# Interface mutations in a minibinder against a PaaI family thioesterase

The target is a PaaI family thioesterase from Paraburkholderia. The site lies mainly across its β-strands and their adjoining loops.

Target sequence: MHHSEDTIAERSFQELLDLRHDAGPDGEARTVLAIEAMHLNAGRVLHGGVAMTMLDVAMANACRARDTLGRRAVTVEMKTSFLRPGGVAGDRVAASGLVRHVTQSMAFCDGELRDMAGTLLATASGTFRYVSPGSPIGTTTAG

The starting design is a helical minibinder of 74 residues.

Starting sequence: MAFRRMTEEEREELRRIIEEFREAARRAEGDPELRAIILQRLGMAEQALEVLSREDVEDPERTVRGFRRKLERL

Modelled complex:
Amino acid sequence: MHHSEDTIAERSFQELLDLRHDAGPDGEARTVLAIEAMHLNAGRVLHGGVAMTMLDVAMANACRARDTLGRRAVTVEMKTSFLRPGGVAGDRVAASGLVRHVTQSMAFCDGELRDMAGTLLATASGTFRYVSPGSPIGTTTAG
Amino acid sequence: MAFRRMTEEEREELRRIIEEFREAARRAEGDPELRAIILQRLGMAEQALEVLSREDVEDPERTVRGFRRKLERL
């Protein structure tokens, strides 16, 4: 999908980072990144914030895909443990999200960030609230 | 497939899992990376107990088994 008139001023954060998405089996969602210089921290490895964005998006996508009511999934809380350096420019990494349990209003999801060899670079857990399409997210979710 | 409330047995097992995570965190005092993972999992289990006890949950048995498995894989 291409939005040339929507360049920097209208691009989402994940579009600015050039994240790509696909679906895994059994409700898994994946976010993939080809690491470039803009994704690196001062030590020239994947920025922790970029890794967290990949994990957040993968988990949220998995939560949304699980919902049969067409709702959006808003991050309430996530926690990430960084286990290994996140890779360097030229590497590819993937974040996966897998929903572990849901209630009527919430979903609880696991995330993992791995390199192409399958090495676990980071692990995450996230709590998401389901909200109806079109609801203002940032102003109405006080919880 | 239907959502249901957790049974008292399921809630009690989740409480036991939470206590075991707390003990594991205490034992991991000298291993900051392991401790961080344990505390991450503990936090999710604590949130789950509170929220899941108040709402209908999809497949509560599988949910509790999932937390047990994560504890066992430490």

The binder's second helix lies along target strand residues including E77, K79, S81, F108, S125 and T127. Its N-terminus and the loop after that helix meet target V102 to S105, while its third helix faces target R100, H101 and D110.

All structures and effects on binding come from a predictive model, and none is measured. Each variant carries one mutation in the binder and is compared with the incumbent, the best design up to that point.

## 1. Q to N at position 40

This variant is predicted to bind more loosely than the starting design. Binder Q40, in the second helix, rests against target K79, A124 and S125 and hydrogen bonds to S81 and the S125 backbone. Asparagine keeps the amide but is one methylene shorter, so it may fall short of these partners. The variant's pose is too uncertain to confirm this.

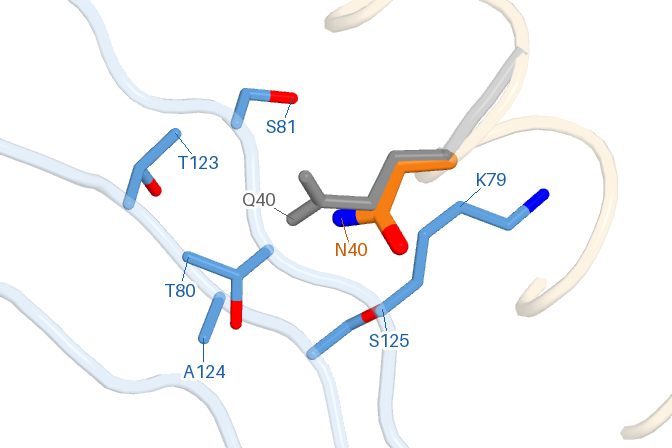
Q to N at position 40, overlaid on the earlier pose near target K79, S81 and S125, with the old side chain gray, the new one orange and target residues blue. Dashes in these pictures mark polar contacts in a single prediction; a bond that most other predictions lack is treated as absent in the text.

## 2. Q to T at position 40

The model rates this variant a weaker hit than the incumbent and finds no reliable placement for it. Threonine is polar, but it is short and its β-branch is unfavorable in a helix. It probably cannot span the distance to target S81 and S125 as glutamine does.

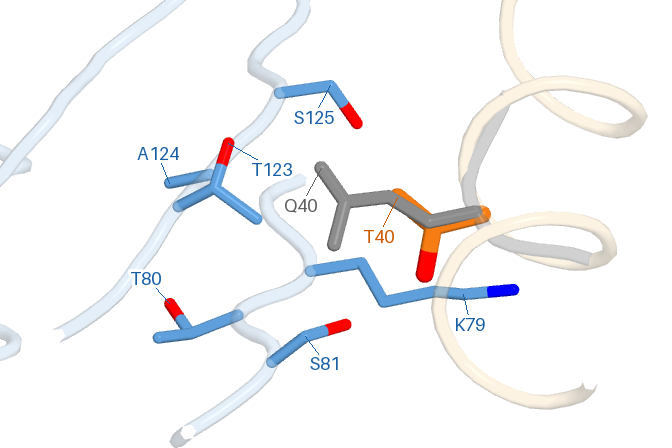
Q to T at position 40, overlaid on the earlier pose near target K79, S81 and S125.

## 3. Q to L at position 47

Predicted affinity goes down. Binder Q47, further along the second helix, hydrogen bonds to target E77 and T127. Leucine cannot form these bonds, and its branched shape may fit too poorly to compensate. Its own contacts cannot be assigned with confidence.

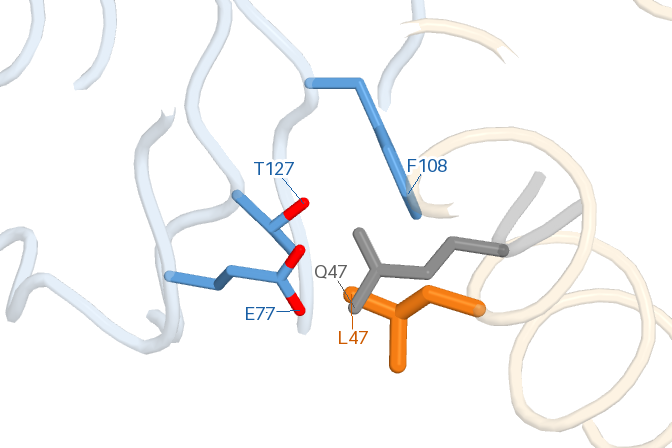
Q to L at position 47, with target E77, F108 and T127.

## 4. E to D at position 55

Computed binding is worse than the incumbent's, and the pose is uncertain. From the loop after the second helix, binder E55 hydrogen bonds to target T103 and S105 and to the backbone of Q104 and S105. Aspartate retains the charge, which suggests that the carboxylate's reach matters here.

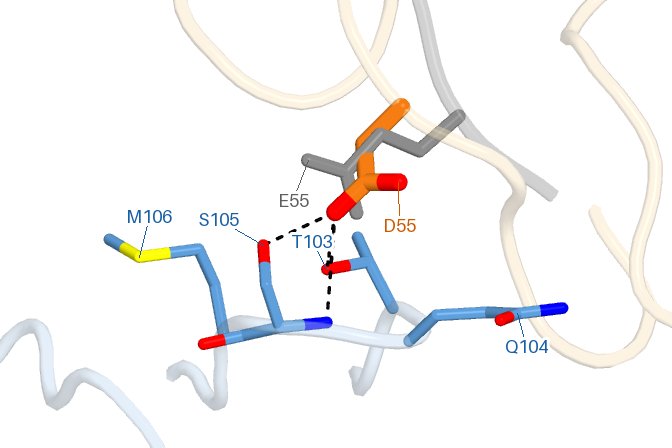
E to D at position 55, with target T103, Q104 and S105.

## 5. F to L at position 3

The variant is expected to bind more loosely than the incumbent. Binder F3, in the N-terminal loop, lies against target V102 and T103. Leucine is also hydrophobic but may not replace the ring's broad, flat surface. No dependable pose is available to test this explanation.

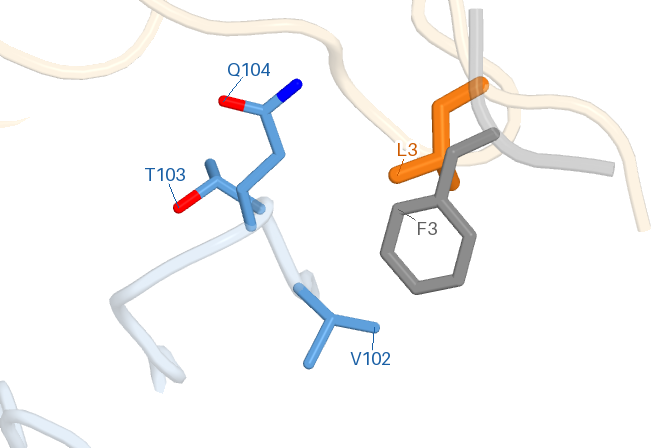
F to L at position 3, with target V102, T103 and Q104.

## 6. T to S at position 63

This variant is a much stronger predicted hit and becomes the incumbent. In the third helix, binder T63 only packs against target H101, whereas S63 keeps that contact and adds a hydrogen bond to it. Removing the methyl group plausibly frees the hydroxyl to turn toward the histidine.

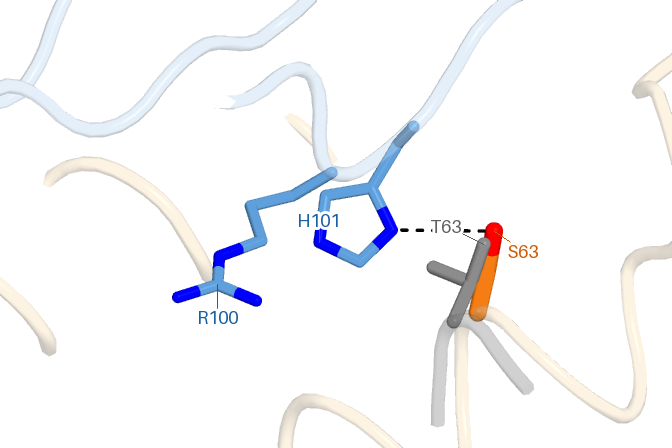
T to S at position 63, with target R100 and H101.

## 7. Q to F at position 40

Predicted affinity drops sharply. In the incumbent, binder Q40 hydrogen bonds to target S81 and the T123 backbone. Phenylalanine covers the same patch, including target K79, A124 and S125, but forms neither bond.

Nearby contacts also rearrange. Binder M44 moves from target F108 toward R100 and D110, binder Q47 trades its bond to target E77 for packing on F108, and binder V51 leaves target M106. Bulk appears to be a poor substitute for the amide.

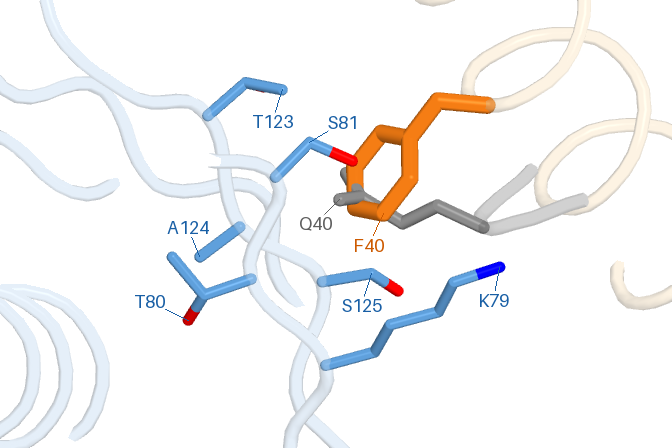
Q to F at position 40, with target K79, S81, T123 and S125.

## 8. M to P at position 44

Modelled binding is far worse than the incumbent's, with no trustworthy pose. Binder M44 sits in the middle of the second helix against target F108, C109 and S125. Proline removes the long hydrophobic side chain and lacks the backbone NH that a helix needs, so both lost packing and a distorted helix may contribute.

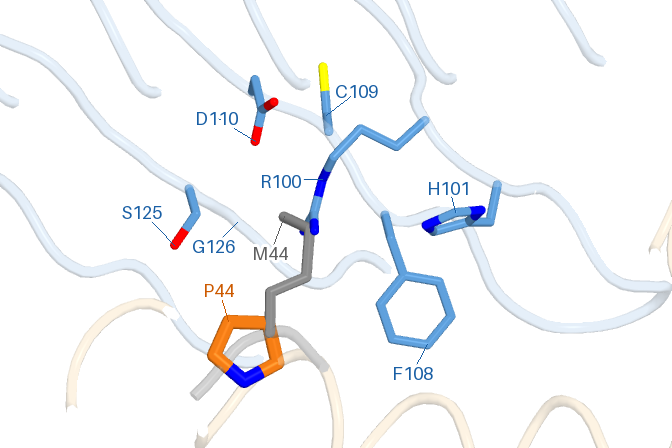
M to P at position 44, with target F108, C109 and S125.

## 9. A to R at position 36

The model predicts looser binding. Binder A36, in the second helix, only grazes target S81, and arginine merely brushes S81 and F82. Binder Q40, one turn away, loses its bond to the target T123 backbone. The long, charged side chain finds no partner and may unsettle its neighbor.

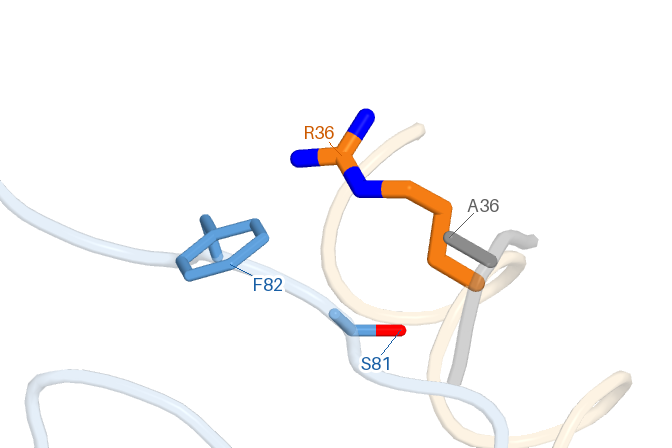
A to R at position 36, with target S81 and F82.

## 10. F to S at position 3

This variant is computed to be a weaker hit. Binder F3 covers target V102, T103 and Q104 in the incumbent. Serine makes no lasting contact with the target, and the binder adopts a different pose, consistent with the ring helping to fix its position.

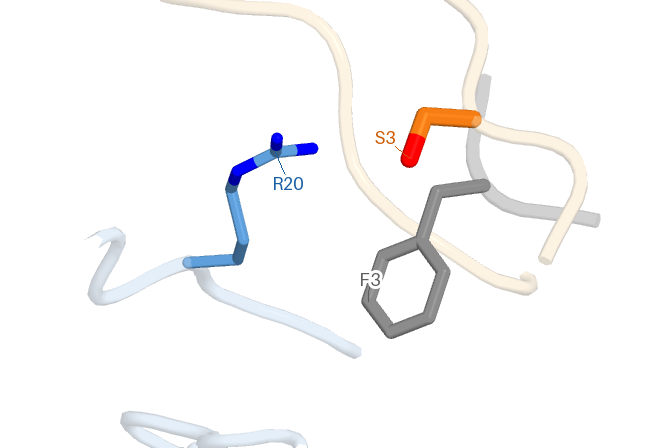
F to S at position 3, with the old binder overlaid on the new pose and target R20 shown.

## 11. K to L at position 70

Predicted affinity falls steeply. Binder K70, in the third helix, forms a salt bridge with target D110 while lying near the like-charged R100. Leucine removes that possible repulsion and packs against target R100, but gives up the salt bridge, which appears to matter more.

The second helix also adjusts. Binder Q40 switches its bond from the backbone of target T123 to that of A124. Binder M44 and Q47 gain packing on target R100 and F108, respectively, while the contacts of Q47 with target E77 and of binder V51 with target M106 are lost.

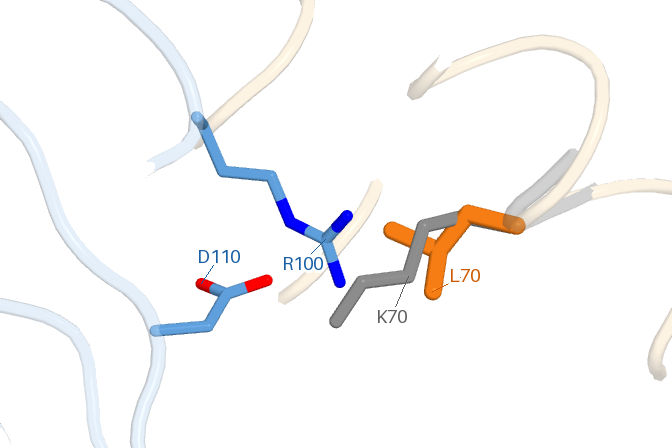
K to L at position 70, with the old binder overlaid on the new pose beside target R100 and D110.

## 12. F to I at position 3

Binding is predicted to be much worse than the incumbent's, and the binder cannot be placed reliably. Like leucine, isoleucine offers hydrophobicity without an aromatic ring. Together with the serine result, this suggests that target V102 to Q104 favors a large, flat side chain.

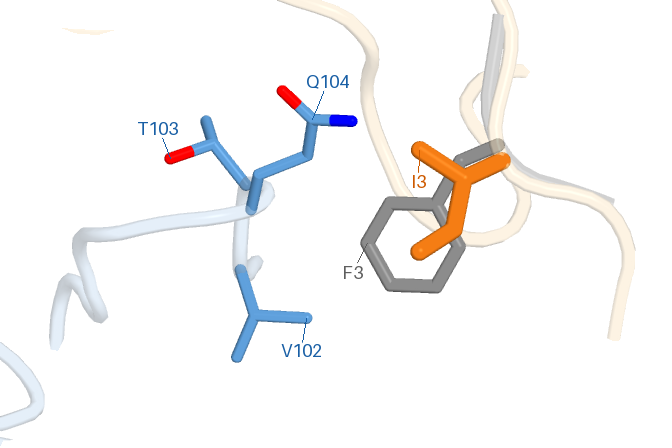
F to I at position 3, with target V102, T103 and Q104.

## 13. Q to M at position 47

This variant is expected to bind about as tightly as the incumbent, which is retained. Methionine gives up glutamine's hydrogen bonds to target E77 and T127 and instead packs against F108. The exchange appears roughly even, so those bonds are replaceable. An unbranched, flexible chain may reach the target ring more easily than leucine does.

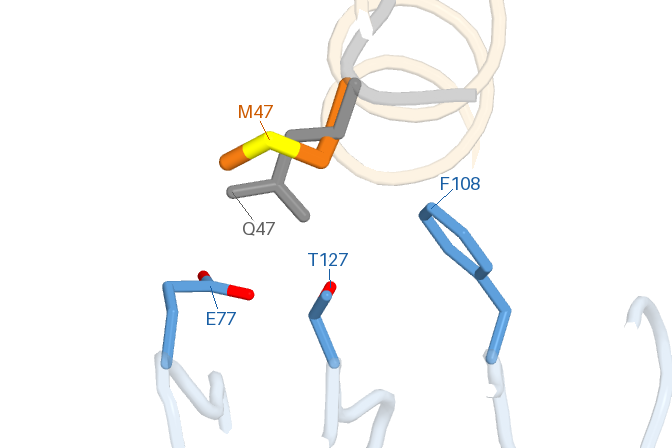
Q to M at position 47, with target E77, F108 and T127.

## 14. Q to R at position 40

The variant is a far weaker hit in the model. Arginine keeps none of glutamine's contacts around target S81 and T123 to S125, and forms no stable new ones. The pose shifts, and binder I37 separates from target L83. Excess length and a positive charge near target K79 are both plausible causes.

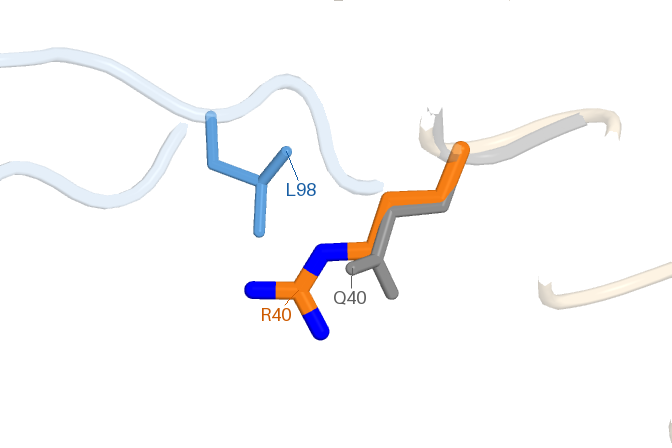
Q to R at position 40, with the old binder overlaid on the new pose and target L98 shown.

## 15. Q to H at position 47

Predicted affinity goes up, and this variant, which also carries S63, becomes the incumbent. Histidine preserves the hydrogen bonds to target E77 and T127 and adds packing against E77, F108 and T127. It thus appears to combine what glutamine and methionine offer separately. Binder Q40 also exchanges its bond to the target T123 backbone for bonds to S125 and the S81 backbone.

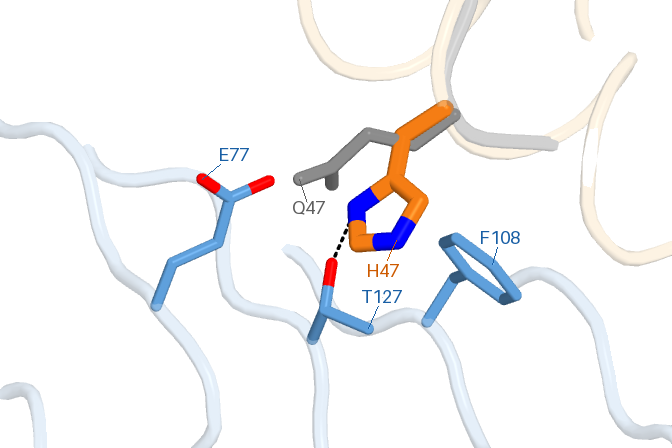
Q to H at position 47, with target E77, F108 and T127.

## 16. E to Q at position 33

Computed binding is better than the incumbent's, so Q33 is carried forward with H47 and S63. Near the start of the second helix, binder E33 scarcely meets target L83. Glutamine packs against that residue and hydrogen bonds to its backbone. A neutral amide, which can donate as well as accept hydrogen bonds, probably suits this spot better than a carboxylate.

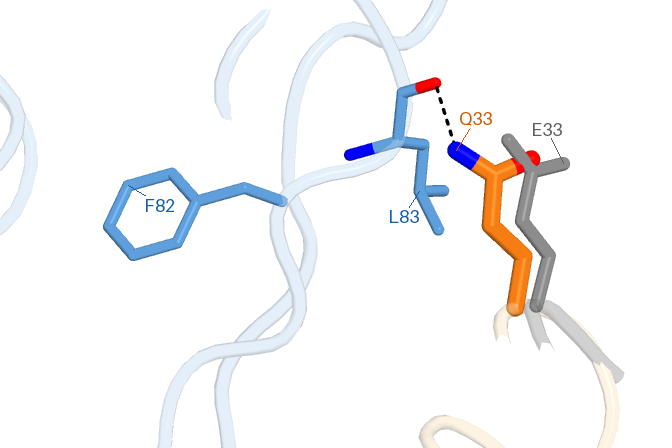
E to Q at position 33, with target F82 and L83.

## 17. K to L at position 70

On the updated incumbent, this mutation is predicted to loosen binding greatly. The salt bridge to target D110 disappears, and leucine makes only marginal contact with R100 and D110. Binder H47 also loses its bond to target T127, and binder L52 lifts off target T103 and F108. The loss in both backgrounds supports a role for the charge pair.

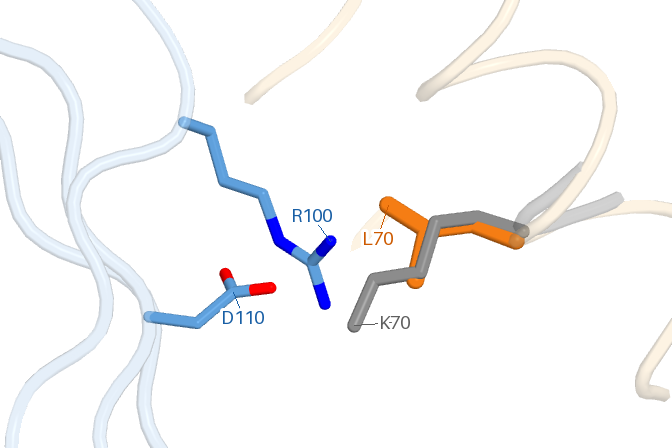
K to L at position 70, with target R100 and D110.

## 18. Q to F at position 40

The variant is a much weaker predicted hit than the incumbent, this time without a credible pose. Binder Q40 now hydrogen bonds to target S125 and to both the side chain and backbone of S81. A phenyl ring cannot supply these bonds, which probably explains the result.

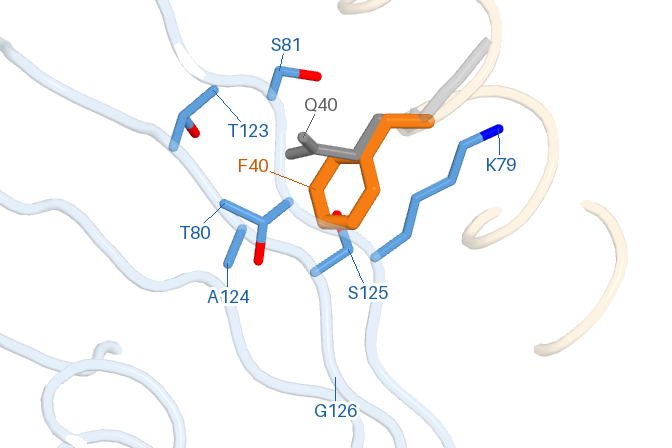
Q to F at position 40, overlaid on the earlier pose near target K79, S81 and S125.

## 19. A to R at position 36

Predicted affinity goes down. In the incumbent, the backbone of binder A36 hydrogen bonds to target S81. With arginine, that bond is absent and only glancing contacts with S81 and F82 remain. A small residue may let the helix approach the strand more closely.

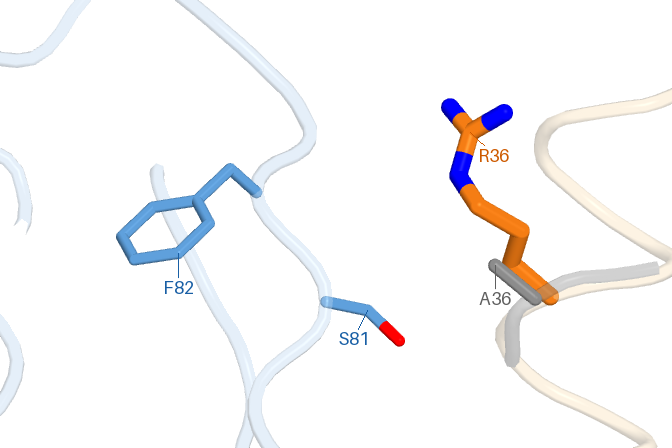
A to R at position 36, with target S81 and F82.

## The resulting design and what the target favors

The best design combines T to S at position 63, Q to H at position 47 and E to Q at position 33. Its interface is modelled with confidence, and it is predicted to bind far better than the starting design.

Final sequence: MAFRRMTEEEREELRRIIEEFREAARRAEGDPQLRAIILQRLGMAEHALEVLSREDVEDPERSVRGFRRKLERL

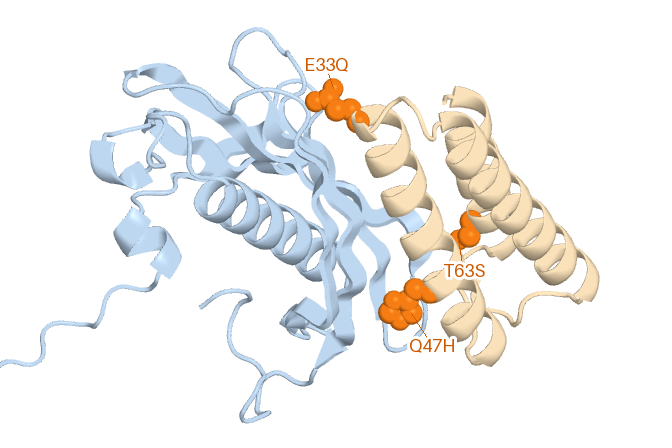
The final complex, with the target pale blue, the binder pale orange and the side chains that differ from the start as orange spheres.

Along the binder's second helix, the predictions favor glutamine at 33 for target L83, a small residue at 36, and glutamine at 40 for target S81 and S125. Position 44 is better served by methionine against target F108 than by proline. At 47, histidine does best, bonding to target E77 and T127 while packing against F108. Binder I37, A48, V51 and L52 add hydrophobic contacts, although these positions are not varied.

Around the target's V102 to S105 segment, the predictions favor an aromatic ring at binder position 3 and the full length of glutamate at 55. Binder D56 and E58, also untested, bond to this segment backbone to backbone, and E58 pairs with target R66. In the third helix, serine at 63 suits target H101, and lysine at 70 suits target D110.

The changes to avoid, according to the model, are shorter, bulkier or positively charged replacements at 40, arginine at 36, proline at 44, leucine at 47, a shorter acid at 55, and loss of the ring at 3 or the positive charge at 70.